# Refining a minibinder against an Rx N-terminal domain

The target is an Rx N-terminal domain-containing protein from the grass family, Poaceae, and the sequence used here may represent a single domain of it.

Target sequence: MDQGMELRGCVCRIKSSALELLSMEEDLVTDLDDDLCDLVRRDLQLKATFLYIDLSRVIAHNECEERREEITLLANDFFYFMDELGDAVASRSVSVVKVCYGNTARALRKVVAAIAPAAAA

The starting binder has 67 residues: SKEVNMTKEEREVMEEAERVAKEGDLEEIIKTVRKLFKMLQQSTDPEARRLIIEAARQLIELGLSKL

A model of the two together, with the target as the first chain:
């Protein structure tokens, strides 16, 4: 496969990971004991890092400076909220988790729309 | 001895998790962890839940070690 197919692979993985994150709210607010809470937080870290790697590649391969800046700002906003979400899960506050998840989900949808507008639906 | 109640589908995911732990790439790890969490949402048998959590923990730690 060539470079164009590799970049499409990154976009596809980002969309797939986004769908997983957008369906996770119940996993984050269900009764979590200490071990499961730790596990969920580590899973969030894994997903965030995996997305960071693929997003960095999508950004680096975009030749339009304005487009690179836009995607970077949206990605930074998303990662900020992912960090806040991890802290919220650790707090065990359902209301804080729901707020942080909503912010994370909204930010993630903006990232997905920016990298693949035709598939945003 | 304790019984572990798993459906055929759940057992297949647990077998997939074992394979992915041995030879899976990062993408397979992430997808399999999602399957394990979905199973956990529906699992009520305490021993089954413990096995699912352990499998997910192993895969998550493996994934983080590859990064």
């Amino acid at each position: 496969m060539d470079q164009g197919m590799e970049l499409r692979g990154c976009v596809c993985r980002i969309k797939s990971s986004a769908l997983e994150l957008l369906s996770m709210e119940e996993d984050l607010v269900t009764d979590l004991d200490d071990d499961l809470c730790d596990l969920v937080r580590r899973d969030l870290q894994l997903k965030a890092t995996f997305l960071y790697i693929d997003l960095s590649r999508v950004i680096a391969h975009n030749e339009c400076e304005e487009r690179r800046e836009e995607i970077t700002l949206l990605a930074n906003d998303f990662f900020y909220f992912m960090d806040e979400l991890g802290d919220a899960v650790a707090s065990r506050s359902v209301s804080v988790v729901k707020v942080c998840y909503g912010n994370t989900a909204r930010a993630l949808r903006k990232v997905v729309a920016a990298i693949a507008p035709a598939a945003a639906a | 001895s304790k019984e572990v109640n798993m459906t055929k589908e759940e057992r297949e995911v647990m077998e997939e998790a074992e394979r992915v732990a041995k030879e899976g790439d990062l993408e397979e790890i992430i997808k399999t962890v999602r399957k394990l969490f979905k199973m956990l949402q529906q699992s009520t048998d305490p021993e089954a839940r413990r096995l699912i959590i352990e499998a997910a923990r192993q895969l998550i730690e493996l994934g983080l070690s590859k990064l």

The site is mostly helical. It includes the target's nonpolar Leu36, Leu39, Val40, Leu46 and Phe50, along with charged residues such as Glu20, Asp27, Arg42 and Asp43. The binder meets it with its second and third helices.

All structures and changes in binding below are computational predictions, unconfirmed by measurement. Each design is made from, and compared with, the best one so far, called the template. Swaps always refer to binder residues.

## 1. Arg34Lys/Glu61Phe

In the starting binder, Arg34 on helix 2 rests against the target's Glu20, and Glu61 on helix 3 forms a salt bridge with the target's Arg42. When Arg34Lys/Glu61Phe is introduced, predicted binding declines sharply.

The variant cannot be placed reliably on the target. Lysine keeps the positive charge, whereas phenylalanine cannot make a salt bridge, but either swap could be responsible. The starting binder remains the template.

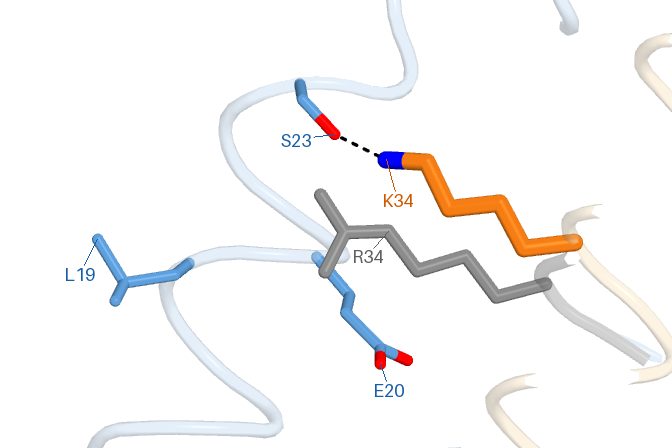
Arg34Lys near the target's Leu19, Glu20 and Ser23, with the old side chain in gray, the new one in orange and target residues in blue. Dashes in these pictures mark polar contacts in a single prediction; the text counts only contacts that most of the models share.

## 2. Leu67Ala

Leu67, the binder's last residue, lies just beyond helix 3 and touches the target's Thr49. Leu67Ala gives a better predicted binder.

Alanine still reaches Thr49. A methyl group may be all this spot needs, although the unchanged contact does not explain the gain. Ala67 joins the template.

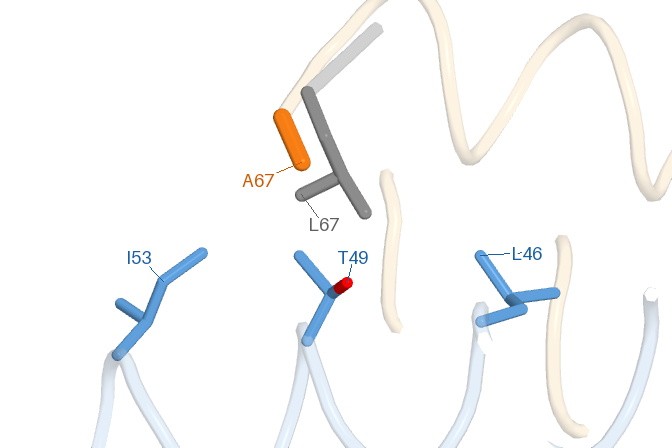
Leu67Ala with the target's Leu46, Thr49 and Ile53.

## 3. Leu26Phe/Leu64Pro

Leu26 on helix 2 sits against the target's Phe50, and Leu64 on helix 3 against its Gln45 and Leu46. With Leu26Phe/Leu64Pro, the binder is expected to hold the target far more loosely.

No dependable binding arrangement emerges. Proline lacks the backbone NH that a helix uses for hydrogen bonding, and phenylalanine adds bulk, so both are suspects. Neither is kept.

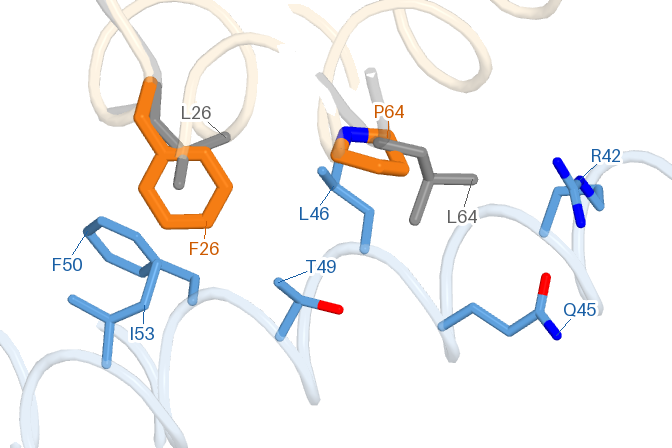
Leu26Phe/Leu64Pro laid onto the earlier design's pose, with the target's Arg42, Gln45, Leu46, Thr49, Phe50 and Ile53.

## 4. Arg34Glu/Ile53Leu

In the template, Arg34 lies against the target's Glu20 and hydrogen-bonds to its Ser23, while the binder's Ile53 on helix 3 grazes the target's Leu39. Arg34Glu/Ile53Leu is predicted to be a probable impairment.

Glu34 puts a negative charge next to the target's Glu20, and the bridge from the binder's Glu61 to the target's Arg42 disappears. Leu53 only brushes the target's Leu36 and Leu39. Repulsion is a plausible cause, though the swaps are not separated. The template stands.

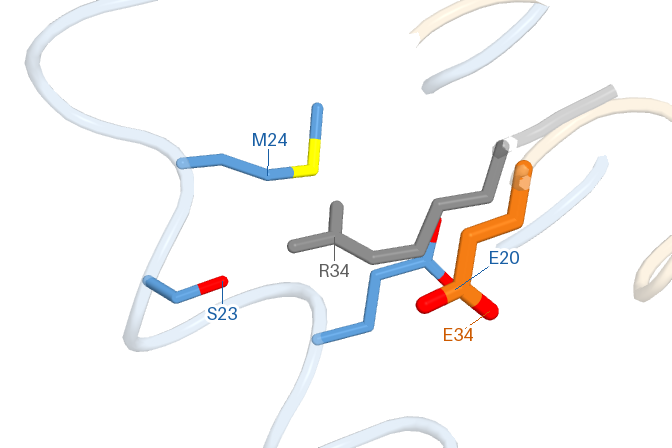
Arg34Glu with the target's Glu20, Ser23 and Met24.

## 5. Ala67Glu

The binder's terminal Ala67 touches the target's Thr49. With Ala67Glu, modelled binding goes down.

Glutamate rests on the target's Ile53 instead, a nonpolar neighbor that offers its charge no partner. Since alanine also outperforms leucine here, size may matter as well. Ala67 stays.

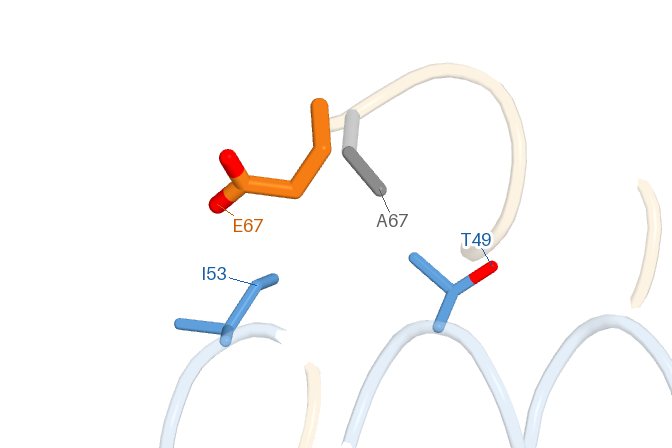
Ala67Glu with the target's Thr49 and Ile53.

## 6. Leu26Phe

This design changes only Leu26, which contacts the target's Phe50. Computed target engagement with Leu26Phe is greatly reduced relative to the template.

The ring reaches the target's Phe50 and Ile53, and the binder's own Ile53 picks up the target's Asp35. However, the binder's Glu27, Phe37 and Ala67 lose contact with the target's Phe50, Asp43 and Thr49, respectively. The ring probably displaces the binder, and it could account for the loss in design 3 even without proline. Leu26 is retained.

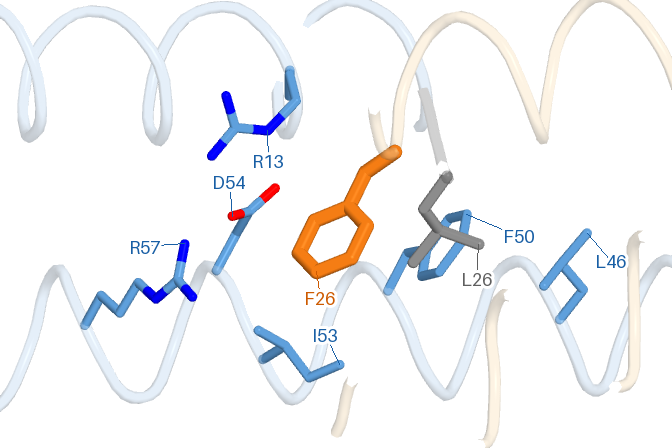
Leu26Phe with the target's Arg13, Leu46, Phe50, Ile53, Asp54 and Arg57.

## 7. Ala67Arg

Ala67, beside the target's Thr49, now takes a positive charge. When Ala67Arg enters the template, predicted binding declines.

Arginine keeps the Thr49 contact but finds no salt bridge. Leucine, glutamate and arginine all trail alanine, which suggests that small size matters more than the sign of the charge. The swap is dropped.

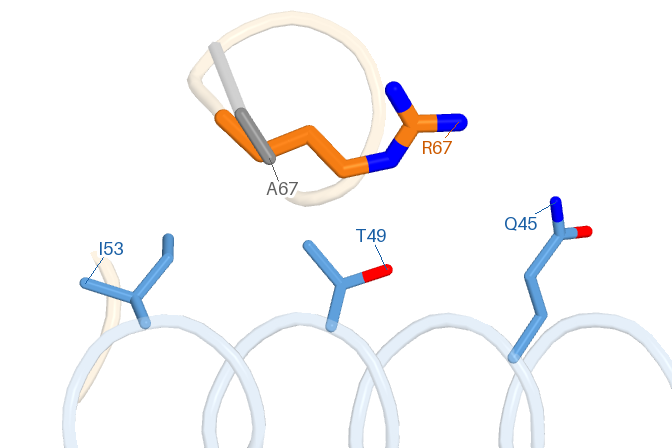
Ala67Arg with the target's Gln45, Thr49 and Ile53.

## 8. Ile29Val

Ile29 on helix 2 makes only glancing contact with the target's Leu46. Ile29Val yields a worse predicted binder.

Valine grazes the same residue, so the contacts offer no explanation. The missing methyl group may have supported the binder's own packing. Ile29 stays.

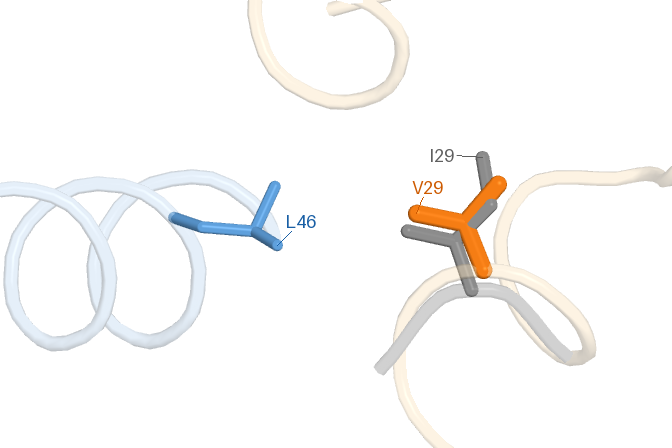
Ile29Val with the target's Leu46.

## 9. Val33Ile

One helical turn along, Val33 lightly touches the target's Asp43. The Val33Ile variant is expected to bind more loosely.

Isoleucine brushes both Asp43 and Leu46 of the target, but the binder's Glu27 loses the target's Phe50, and its Ile30 loses Leu46. The extra bulk may nudge helix 2 out of place. The template keeps valine.

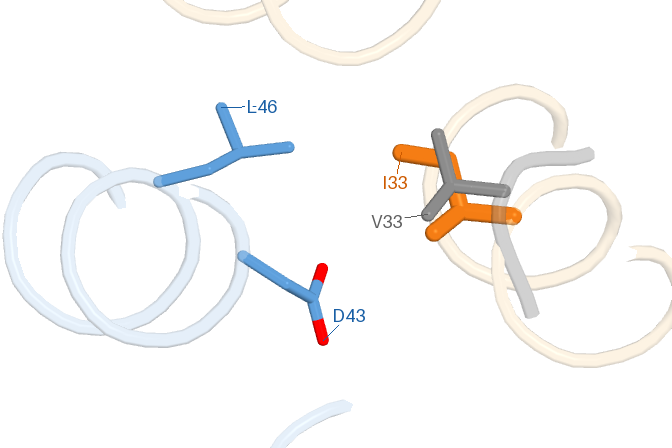
Val33Ile with the target's Asp43 and Leu46.

## 10. Asp45Asn/Leu64Phe

The binder's Asp45 lies in a loop with no lasting target contact, and its Leu64 meets the target's Gln45 and Leu46. Asp45Asn/Leu64Phe is predicted to be a probable improvement.

Asn45 also stays clear of the target, while Phe64 covers the target's Arg42, Gln45 and Leu46. The binder's Gln41 gains the target's Leu36, and its Arg49 and Ile53 engage the target's Asp35, the arginine through a salt bridge. Meanwhile, the binder's Glu27 and Ile30 lose the target's Phe50, and Ile30 also loses Leu46.

A broad ring may suit this patch, and removing a negative charge may help near an acidic surface. Neither swap is tested alone, and both enter the template.

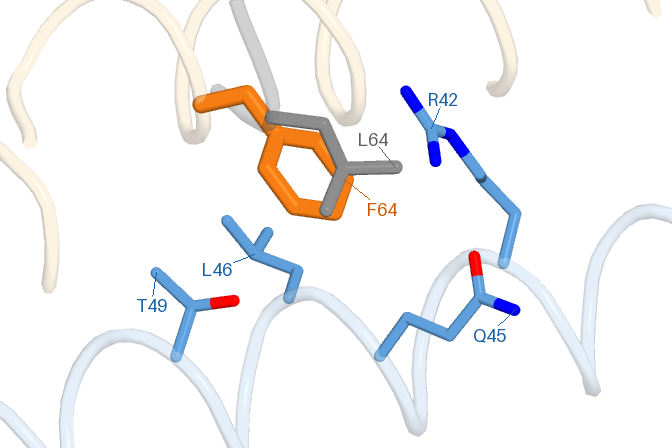
Leu64Phe with the target's Arg42, Gln45, Leu46 and Thr49.

## 11. Arg34Glu/Glu61Tyr

The template's Arg34 now forms salt bridges with the target's Glu20 and Asp27, and Glu61 pairs with the target's Arg42. With Arg34Glu/Glu61Tyr, modelled binding goes down steeply.

No trustworthy placement is found. One swap reverses a charge facing acidic residues and the other removes an arginine's partner, so both may contribute. The template is unchanged.

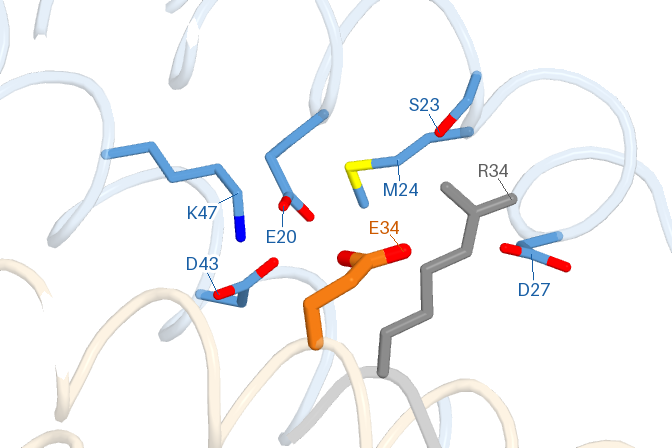
Arg34Glu with the target's Glu20, Ser23, Met24, Asp27, Asp43 and Lys47.

## 12. Phe37His

Phe37 on helix 2 nestles among the target's Leu36, Leu39, Val40 and Asp43. Under Phe37His, computed engagement falls far below the template's.

Histidine keeps the target's Leu36 and Val40 and touches Asp27, but gives up Leu39 and Asp43. The binder's Gln41 loses the target's Leu36, and its Arg49 no longer bridges to Asp35. A smaller, polar ring probably fills this hydrophobic patch poorly. Phe37 stays.

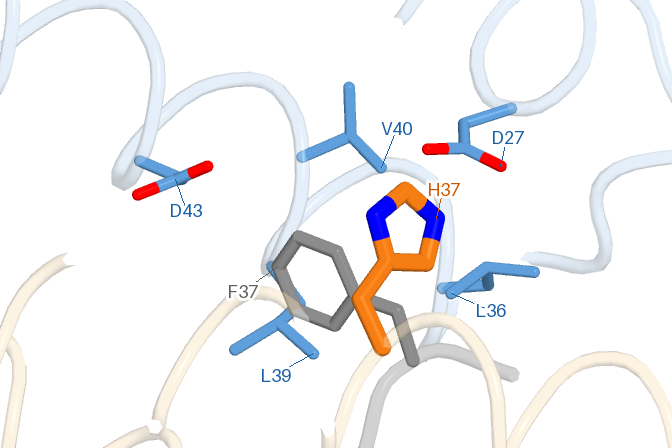
Phe37His with the target's Asp27, Leu36, Leu39, Val40 and Asp43.

## 13. Leu40Gln

The binder's Leu40, a turn beyond Phe37, leans on the target's Leu36. When Leu40Gln is introduced, predicted binding declines sharply.

Glutamine still touches Leu36, but the surroundings shift. The binder's Gln41 trades the target's Leu36 for a hydrogen bond to Asp27, its Arg49 and Ile53 lose the target's Asp35, and its Ile30 regains Phe50. A polar amide seems a poor substitute for leucine against a nonpolar partner. The swap is set aside.

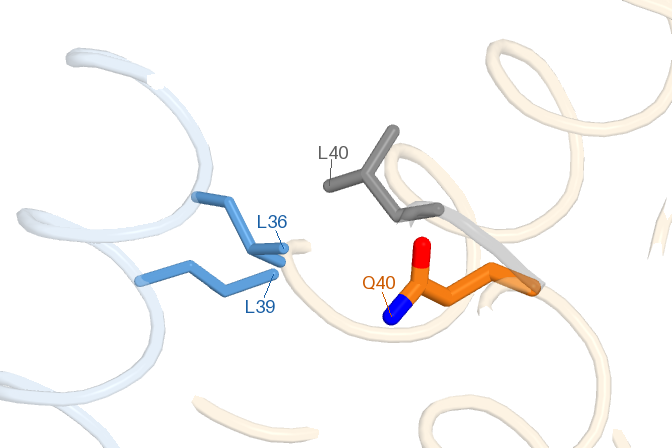
Leu40Gln with the target's Leu36 and Leu39.

## 14. Arg34Ala/Leu40Glu

Arg34 pairs with the target's Glu20 and Asp27, and Leu40 covers its Leu36. Arg34Ala/Leu40Glu makes a much worse predicted binder.

The binder adopts a different pose, in which neither new residue keeps hold of the target. Losing salt bridges and putting a charge at a hydrophobic contact could each be costly. Neither swap is carried forward.

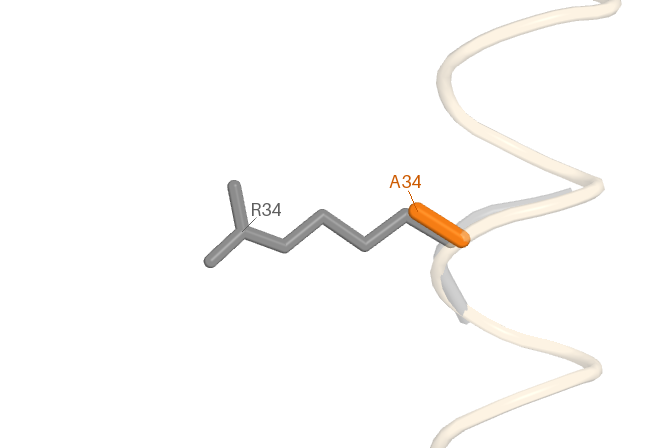
Arg34Ala with the old binder laid onto the new pose, where no target residue is close enough to be drawn.

## 15. Ile30Tyr

In the current template, Ile30 on helix 2 rests on the target's Glu20. With Ile30Tyr, the binder is expected to grip more tightly.

Tyrosine spans the target's Ser17, Glu20, Leu46 and Lys47, although the bridge from the binder's Arg49 to the target's Asp35 is lost. A large ring with a polar tip probably suits this mixed surface, covering nonpolar atoms while tolerating charged neighbors. Tyr30 joins the template.

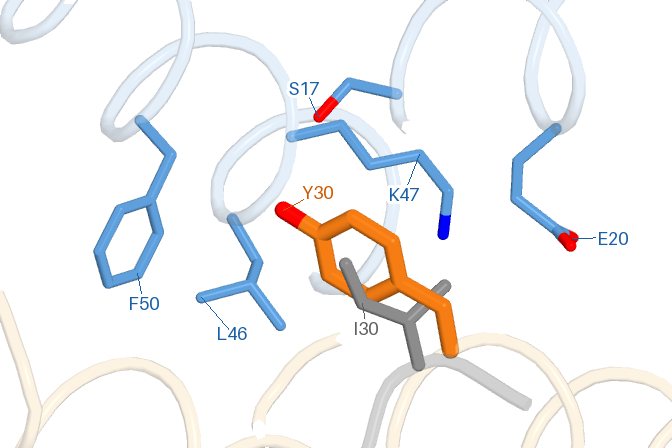
Ile30Tyr with the target's Ser17, Glu20, Leu46, Lys47 and Phe50.

## 16. Leu26Ile

The binder's Leu26 still lies against the target's Phe50. The prediction for Leu26Ile is probably a wash.

Isoleucine keeps Phe50 and adds the target's Leu46, with no evident benefit. Together with design 6, this suggests that the position accepts leucine-sized side chains but not a bulkier ring. The template keeps Leu26.

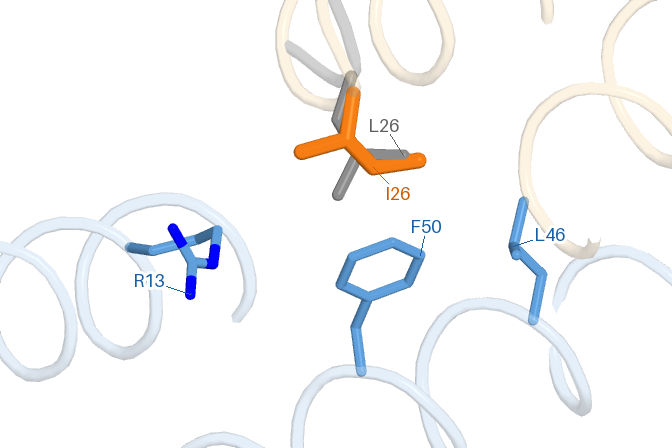
Leu26Ile with the target's Arg13, Leu46 and Phe50.

## 17. Phe37His

This swap returns with Tyr30 in place, where Phe37 again contacts the target's Leu36, Leu39, Val40 and Asp43. With Phe37His, modelled binding goes down, though less steeply than in design 12.

Histidine touches only the target's Asp27 and Val40. In both backgrounds it leaves Leu39 and Asp43, supporting the inference that this patch needs a nonpolar ring. Phe37 is retained.

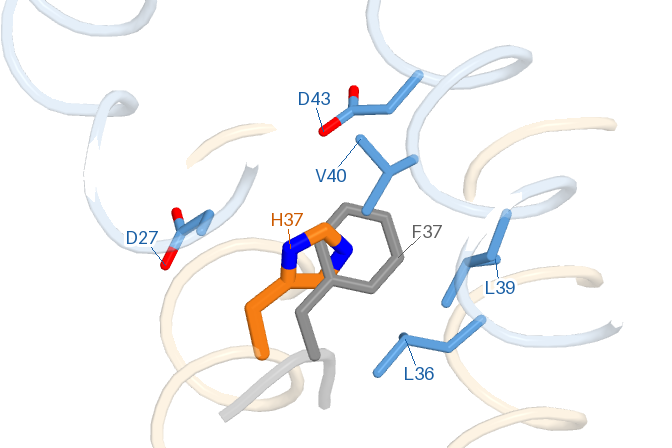
Phe37His with the target's Asp27, Leu36, Leu39, Val40 and Asp43.

## 18. Tyr30Lys

Tyr30 lies across the target's Ser17, Glu20, Leu46 and Lys47. Computed engagement with Tyr30Lys is greatly reduced relative to the template.

Lysine hydrogen-bonds to the target's Ser17 but loses the broad packing. The binder's Arg34 no longer bridges to the target's Glu20, and its Gln41 exchanges the target's Leu36 for a hydrogen bond to Asp27. A slender, charged chain apparently cannot replace the ring's surface. Tyr30 stays.

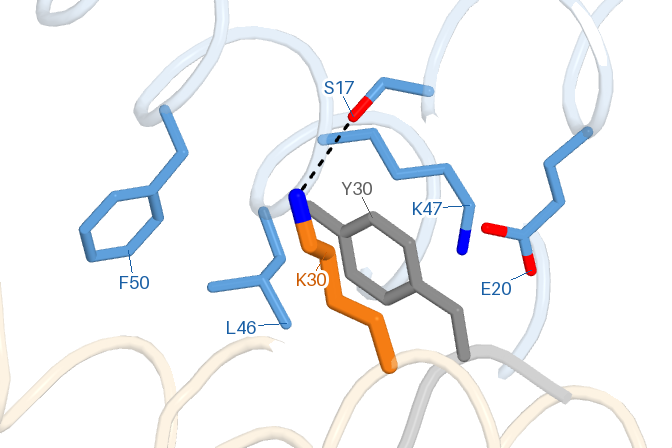
Tyr30Lys with the target's Ser17, Glu20, Leu46, Lys47 and Phe50.

## The resulting binder

The best overall is design 15, carrying Ile30Tyr/Asp45Asn/Leu64Phe/Leu67Ala. It is predicted to bind far better than the start, with a confidently modelled interface.

Final sequence: SKEVNMTKEEREVMEEAERVAKEGDLEEIYKTVRKLFKMLQQSTNPEARRLIIEAARQLIELGFSKA

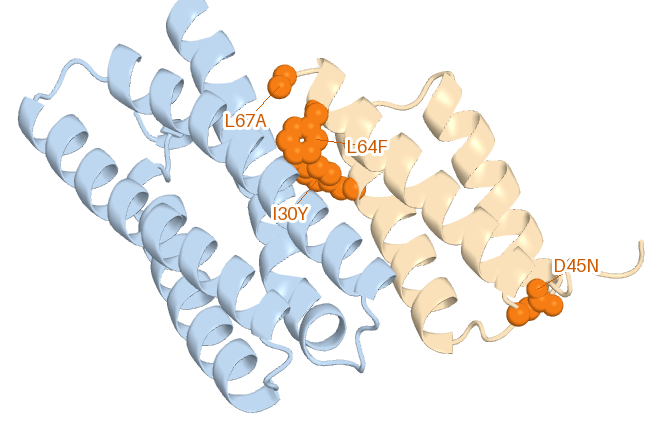
The whole final complex, with the target in pale blue, the binder in pale orange and side chains that differ from the start as orange spheres.

## What this target wants

The predictions favor a hydrophobic center, with the binder's Phe37 and Leu40 on the target's patch around Leu36 and the binder's Ile60 alongside on the target's Leu39. They also favor Tyr30 across the mixed surface between the target's Glu20 and Leu46. The binder's Phe64 fits over the target's Arg42, Gln45 and Leu46, though its benefit cannot be separated from that of the binder's Asn45.

The favored design also matches charges. The binder's Arg34 pairs with the target's Glu20 and Asp27, its Lys38 with Asp27, its Arg49 with Asp33, and its Glu61 with Arg42. Every design that replaces Arg34 or Glu61 is predicted to bind worse, though neither is changed alone.

Elsewhere on the binder, the predictions favor a close fit in size: leucine or isoleucine at 26, isoleucine at 29, valine at 33 and alanine at 67. They argue against polar replacements at 37 and 40, lysine at 30, phenylalanine at 26 and long side chains at the C terminus.